# Nanobody edits against a Ramlibacter surface antigen domain-containing protein

Target, a surface antigen domain-containing protein from Ramlibacter: MQPLAWTLLAGLGVACPLAWSQGVRSAQDTPLAMFDDEDIRLMQGAIQQALDSGQRVEWRNDKTRSRGTATPSPAATENCRNLAVENRHKSKVGNMKYQFCKVDGTWKAVS

Starting nanobody, numbered sequentially along the chain: EVQLVESGGGLVQAGGSLRLSCVASGITLENKPLAWYRQPPGNERDWVATIFLSSTHYADSVKGRFTVSRDNAKNTLYLQMNSLEPEDTATYYCWDKRNRIWGQGTLVTVSS

Computed backbone of the complex, before any changes:
Amino acid sequence: MQPLAWTLLAGLGVACPLAWSQGVRSAQDTPLAMFDDEDIRLMQGAIQQALDSGQRVEWRNDKTRSRGTATPSPAATENCRNLAVENRHKSKVGNMKYQFCKVDGTWKAVS
Amino acid sequence: EVQLVESGGGLVQAGGSLRLSCVASGITLENKPLAWYRQPPGNERDWVATIFLSSTHYADSVKGRFTVSRDNAKNTLYLQMNSLEPEDTATYYCWDKRNRIWGQGTLVTVSS
Repeated sequence: MQPLAWTLLAGLGVACPLAWSQGVRSAQDTPLAMFDDEDIRLMQGAIQQALDSGQRVEWRNDKTRSRGTATPSPAATENCRNLAVENRHKSKVGNMKYQFCKVDGTWKAVS
Repeated sequence: EVQLVESGGGLVQAGGSLRLSCVASGITLENKPLAWYRQPPGNERDWVATIFLSSTHYADSVKGRFTVSRDNAKNTLYLQMNSLEPEDTATYYCWDKRNRIWGQGTLVTVSS
């Protein structure tokens, strides 16, 4: 009964054509989802180099307007490193954190 | 030879659930960026979900209803689909972004 007095909230002003903005966010909302094969190759290479060197590594692909960084930091366990990964695709940014441990000479993600 | 084989599709009523599987051979899925896509009848493929290491990401239309996961011991990628709606009707594909490989797809039909 009372909700009909509130139909002004659902009035013509609320029927916004900006469903496009919702659609854009709902369709592809992370850089990783937008990365092509070369972006993935560059990101994985940067991750490997950062884990091996213990230093921050950047990558860029101007064809796709993608880039990122892999930033290692010490973990509590000596054979492990924490890794902060920032990815960018056009105006979208994603941040991920991982822990890698060296097992038989190879870095493996443990979290 | 690298292959991805999807299974688990079928006919289900709205509100129901299905679990899709994607079994890989010829490659190890553990550290690969993997995705689920779907193609509704007569439409383009739409992104559904991505998994890379421990990170998961979802399209807004499926967030909270679908869950992507990976079983490294079985070399299998999963998509758990709950609270299915008729608009979820599509052929579902898994995708290995690194090797640029699609599976053959598995059809999901959701009836009202």

Nothing here is measured; every structure and outcome is a computed prediction.

## Y58→M + R100→Y

Assessed in the model, Y58→M + R100→Y underperforms the starting design, which remains the reference. Binder Y58, in CDR2, has no steady target contact, while R100, in CDR3, forms a salt bridge with target D37. Tyrosine cannot supply that charge, but the variant has no reliable pose and either edit could be responsible.

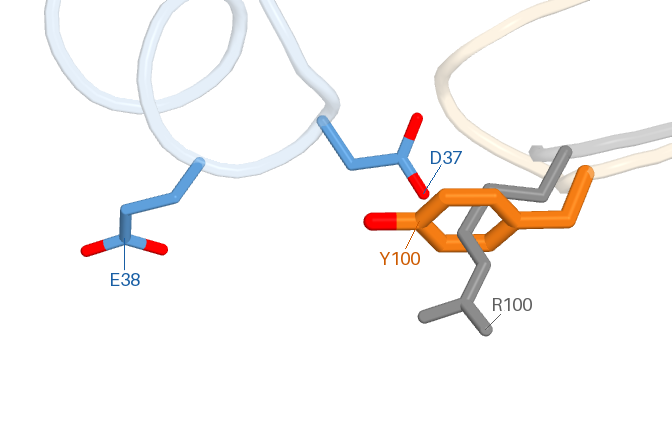
R100→Y near target D37 and E38, overlaid on the earlier pose, with the old side chain gray, the new one orange and target residues blue. Each close-up shows one of several predicted models, with close polar atoms joined by dashes; only those that persist from model to model count as bonds in the text.

## T50→A + A59→Y

Calculations indicate that T50→A + A59→Y disfavors complex formation. In the reference's CDR2, T50 rests against target L32 and A59 only grazes target A27. Alanine may leave L32 less covered, or tyrosine may crowd its surroundings; the variant's placement is too uncertain to tell.

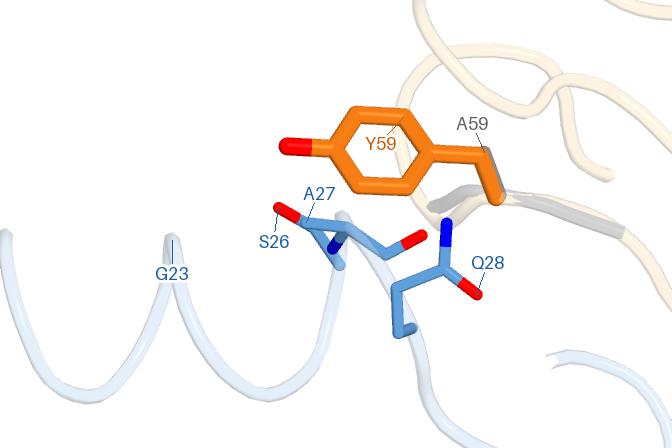
A59→Y overlaid on the earlier pose, near target G23, S26, A27 and Q28.

## L53→F + Y58→R

The L53→F + Y58→R variant, modelled with the target, is seemingly a weaker binder. Binder L53, in CDR2, lies against target Y98, a plausible partner for an aromatic ring, while arginine adds charge at a position with no steady contact. No dependable pose emerges, and the loss cannot be assigned to either edit.

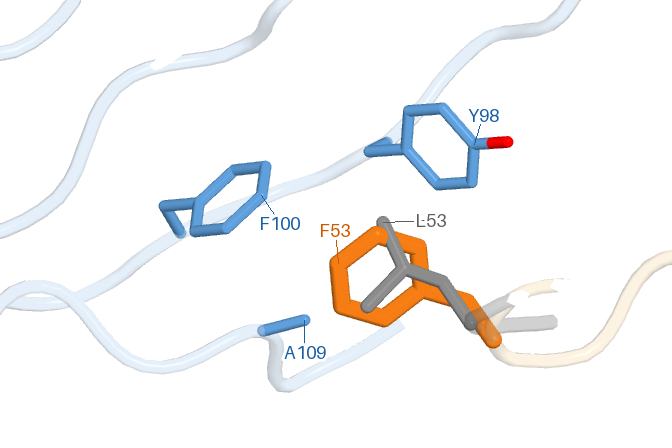
L53→F overlaid on the earlier pose, beside target Y98, F100 and A109.

## P33→A

P33→A, in CDR1, strongly favors predicted binding and becomes the reference. Alanine keeps proline's contact with I40 on a target helix, but the pose shifts: binder K97 now reaches I40 too, and framework W47 leaves target Q28. Removing the proline ring may let the loop settle more comfortably against this hydrophobic spot.

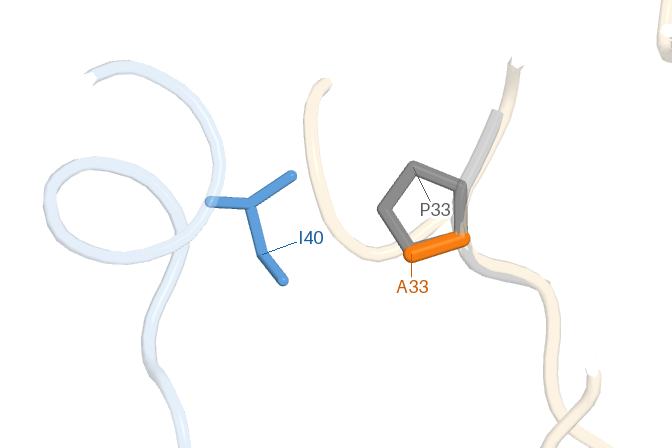
P33→A beside target I40, with the old binder overlaid on the new pose.

## R98→T

On assessment, R98→T is predicted to fall far short of the reference. Binder R98, in CDR3, lies along target I40 and R41 and hydrogen-bonds to Q44. The variant cannot be placed with confidence. With alanine at binder position 33, the much shorter threonine may leave too little contact around I40.

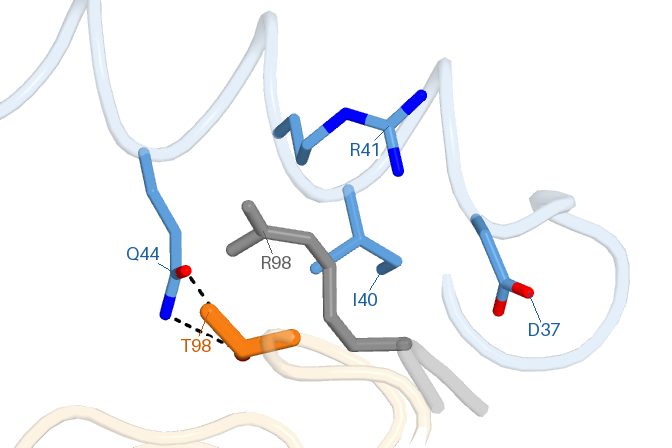
R98→T with target D37, I40, R41 and Q44.

## E30→D + T50→S + S54→K

The calculations indicate that E30→D + T50→S + S54→K strongly disfavors the complex, and they yield no trustworthy pose. In the reference, CDR1 residue E30 just brushes target K108, and S54 in CDR2 skims target K97, Y98 and S111. Serine at 50 removes a methyl group near target L32, and lysine at 54 brings positive charge toward a target lysine. Either could hurt, but no edit is isolated.

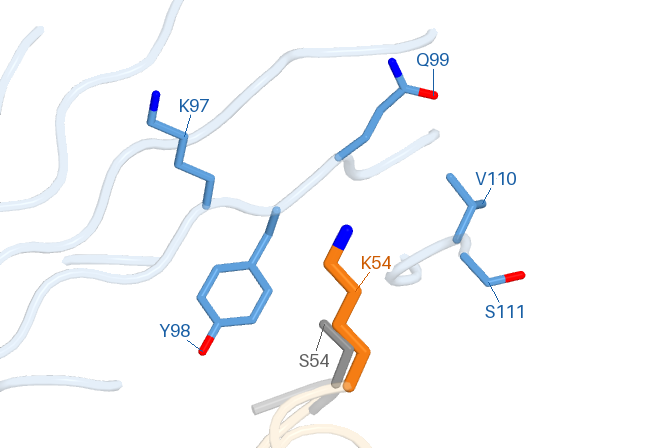
S54→K near target K97, Y98, Q99, V110 and S111.

## K97→R

Modelled with the target, the K97→R variant appears to be a far weaker binder. Binder K97, in CDR3, hydrogen-bonds to the backbone of target A33 and F35 and leans on A33 and I40. Arginine keeps the charge, yet the model finds no settled pose. Its broader tip may not fit with the neighboring binder residues as they stand.

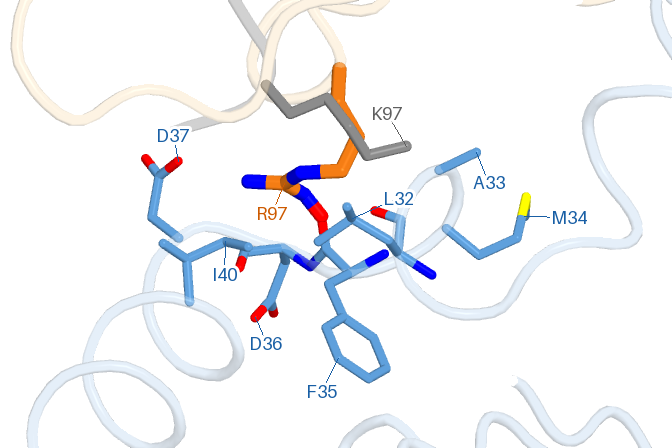
K97→R beside target L32 through D37 and I40.

## K32→T

K32→T, in CDR1, strongly disfavors predicted binding. Binder K32 makes only glancing contact with target Q44, and the variant has no reliable placement. The contacts do not explain so large a loss; an effect on the loop's shape is possible.

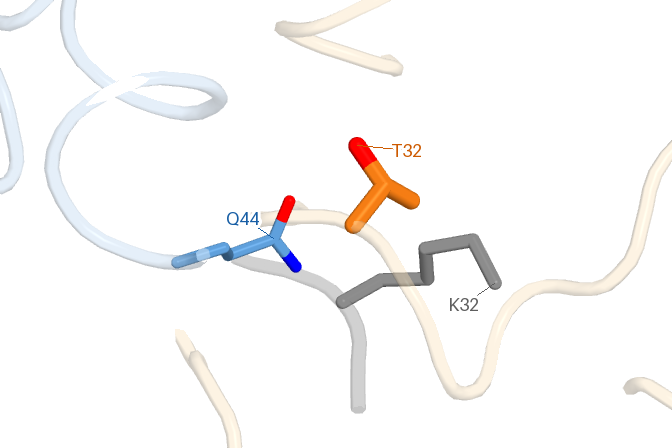
K32→T near target Q44.

## R100→K

Assessed computationally, R100→K performs far below the reference. Lysine still touches target D37 but loses the salt bridge, the pose shifts, and binder K97 gives up its hydrogen bond to the target F35 backbone. Positive charge alone seems not to reproduce the way arginine sits here.

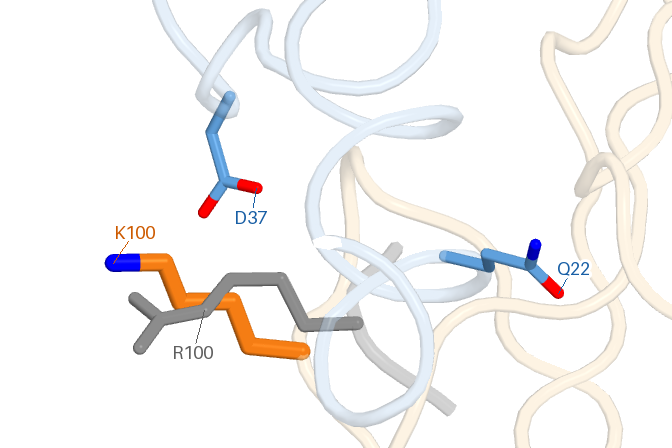
R100→K with target Q22 and D37.

## S55→Q + W95→Q

Calculations indicate that S55→Q + W95→Q strongly disfavors complex formation, leaving the pose unresolved. Binder S55, in CDR2, nestles against target M96 and Y98 and hydrogen-bonds to Y98, a site glutamine may be too long for. W95, in CDR3, has no steady target contact but could support the binder's own structure. The two effects cannot be separated.

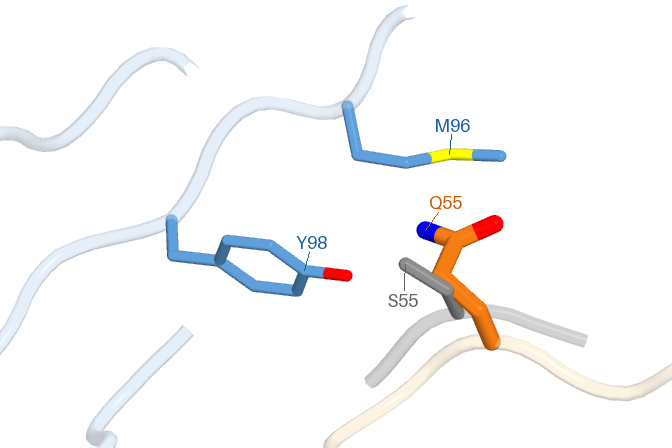
S55→Q beside target M96 and Y98.

## A33→V + R98→T

The modelled A33→V + R98→T variant is seemingly a much stronger binder and becomes the reference. Binder V33 touches target L32 as well as I40, while T98 keeps the hydrogen bond to Q44 without arginine's contacts to I40 and R41. The pose shifts, taking binder F52 off L32 and binder K97 off I40.

R98→T alone is strongly unfavorable in the model, so valine makes the difference between these two threonine variants. Its branched side chain plausibly supplies hydrophobic contact that alanine cannot. Whether threonine adds anything to valine is untested.

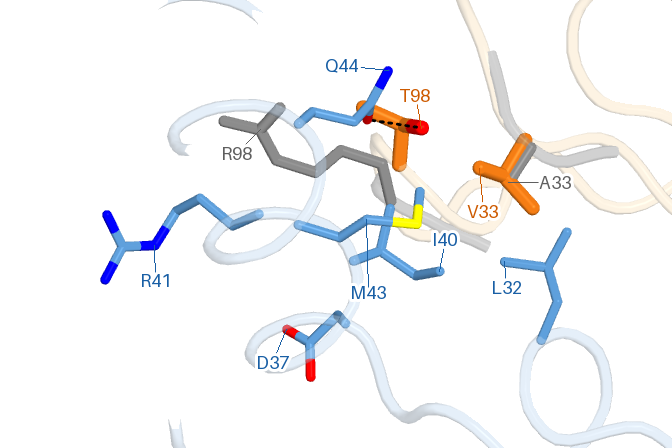
A33→V + R98→T with target L32, D37, I40, R41, M43 and Q44.

## K97→S + R100→Q

K97→S + R100→Q, both in CDR3, has a roughly neutral influence on predicted binding and is not carried forward. Serine loses the lysine's hydrogen bonds to the backbone of target L32, A33 and F35, only grazing D37 and I40. Glutamine touches D37 without a salt bridge. Meanwhile binder F52 regains target L32 and T98 reaches I40, which may compensate. The polar contacts are evidently dispensable in this combination.

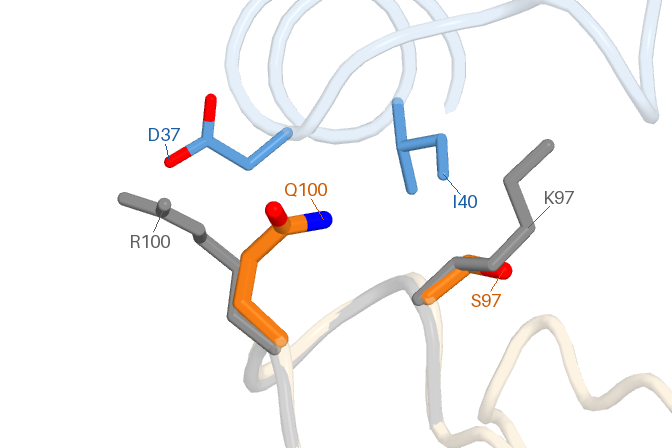
K97→S + R100→Q near target D37 and I40, with the old binder overlaid on the new pose.

## N31→D + L53→Y + K97→R

Assessed in the model, N31→D + L53→Y + K97→R outperforms the reference and replaces it. Binder D31, in CDR1, keeps the backbone hydrogen bond to target Q44. Y53 covers the same target Y98, F100 and A109 as leucine, now with an aromatic ring. R97 retains the hydrogen bond to the target F35 backbone, drops those to L32 and A33, and adds a salt bridge with D37. Binder T98 also settles against Q44.

The new salt bridge is an appealing explanation, but no edit can take sole credit. Given the earlier predicted loss from K97→R alone, arginine here seems to depend on the rest of the binder.

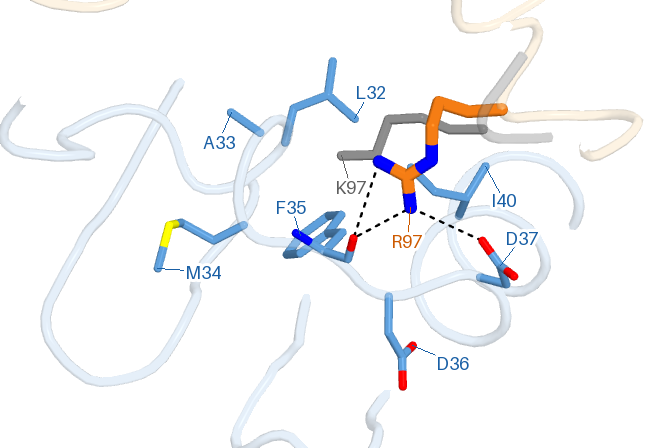
K97→R with target L32 through D37 and I40.

## D31→Q + R100→K

The calculations indicate that D31→Q + R100→K strongly disfavors the complex. Binder Q31 preserves the backbone hydrogen bond to target Q44, and K100 preserves the salt bridge with D37, so the contacts leave the loss unexplained. The earlier result for R100→K alone makes lysine a suspect without clearing glutamine.

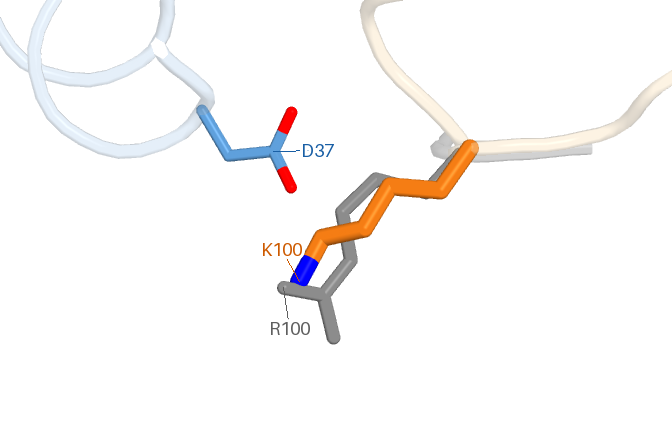
R100→K beside target D37.

## R97→Y

The R97→Y variant, modelled in the complex, is seemingly a weaker binder. Tyrosine hydrogen-bonds to the backbone of target A33 instead of F35 and cannot form the salt bridge with D37. Binder F52 regains target L32, but T98 no longer rests against Q44. In this setting, arginine's charge and flexible reach appear to suit the site better than a rigid ring.

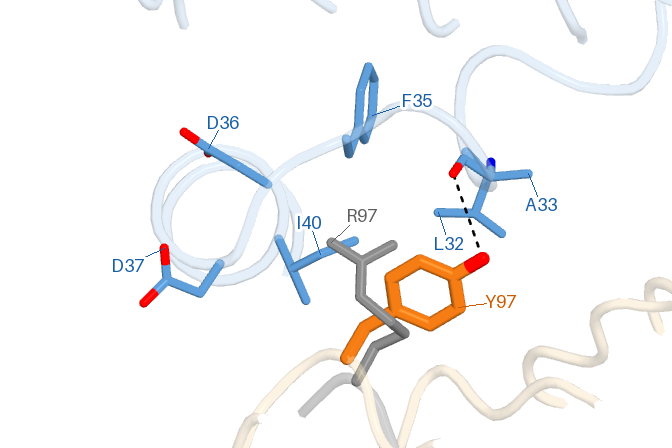
R97→Y near target L32, A33, F35, D36, D37 and I40.

## F52→R + R97→A + T98→S

F52→R + R97→A + T98→S strongly disfavors predicted binding, and no credible pose results. Binder F52, in CDR2, sits among target M43, Q44, I47 and M96, a largely hydrophobic patch that should accept a charge poorly. Alanine removes R97's bonds to target F35 and D37, and serine trims the side chain lying against Q44. Any of these could contribute.

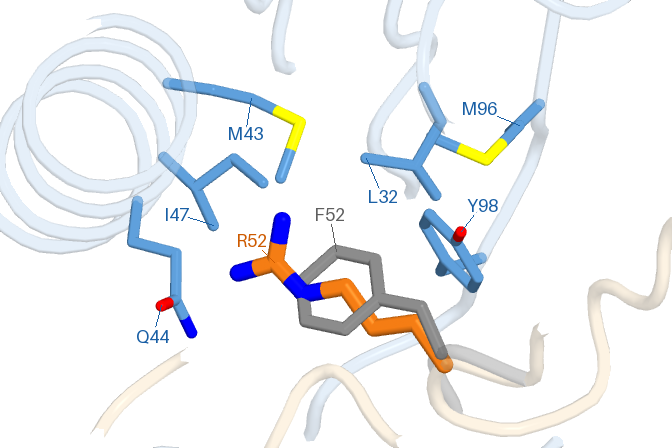
F52→R overlaid on the earlier pose, among target L32, M43, Q44, I47, M96 and Y98.

## What the predictions favor

The best design carries N31→D + P33→V + L53→Y + K97→R + R98→T. It is predicted to bind far better than the start, with a confidently modelled interface.

Its sequence: EVQLVESGGGLVQAGGSLRLSCVASGITLEDKVLAWYRQPPGNERDWVATIFYSSTHYADSVKGRFTVSRDNAKNTLYLQMNSLEPEDTATYYCWDRTNRIWGQGTLVTVSS

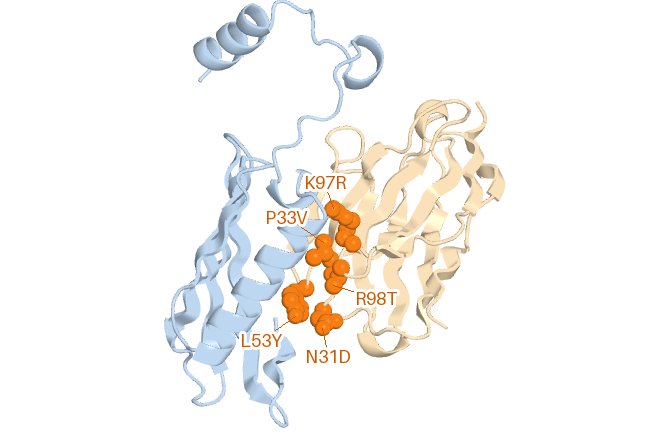
The whole final complex, with the target pale blue, the binder pale orange and side chains that differ from the start as orange spheres.

The predictions favor hydrophobic cover for the target's helical residues. Binder position 33 gives the clearest lesson: alanine is preferred to proline, and valine, spanning target L32 and I40, is preferred to alanine alongside T98. Binder T50 also meets L32, and F52 covers M43, I47 and the strand residue M96. On the target's strands, the design sets Y53 against Y98, F100 and A109, and the small, polar S55 against M96 and Y98. These CDR2 choices are less certain, since none is tested alone.

On the polar side, target Q44 hydrogen-bonds to the backbone of binder D31 and to T98. Target D37 pairs with binder R97 and R100, although serine and glutamine there are tolerated together in an earlier reference. At the edge, binder W47 meets target A33, H57 meets T30, D60 meets S26 and A27, and E87 meets W20, all untested by edits.

The predictions argue against lysine at binder position 100, threonine at 32 and tyrosine at 97, and less conclusively against a charge at 52 or a longer side chain at 55. They also caution against moving T98 or R97 into another design on its own, since each is favored only in combination with other edits.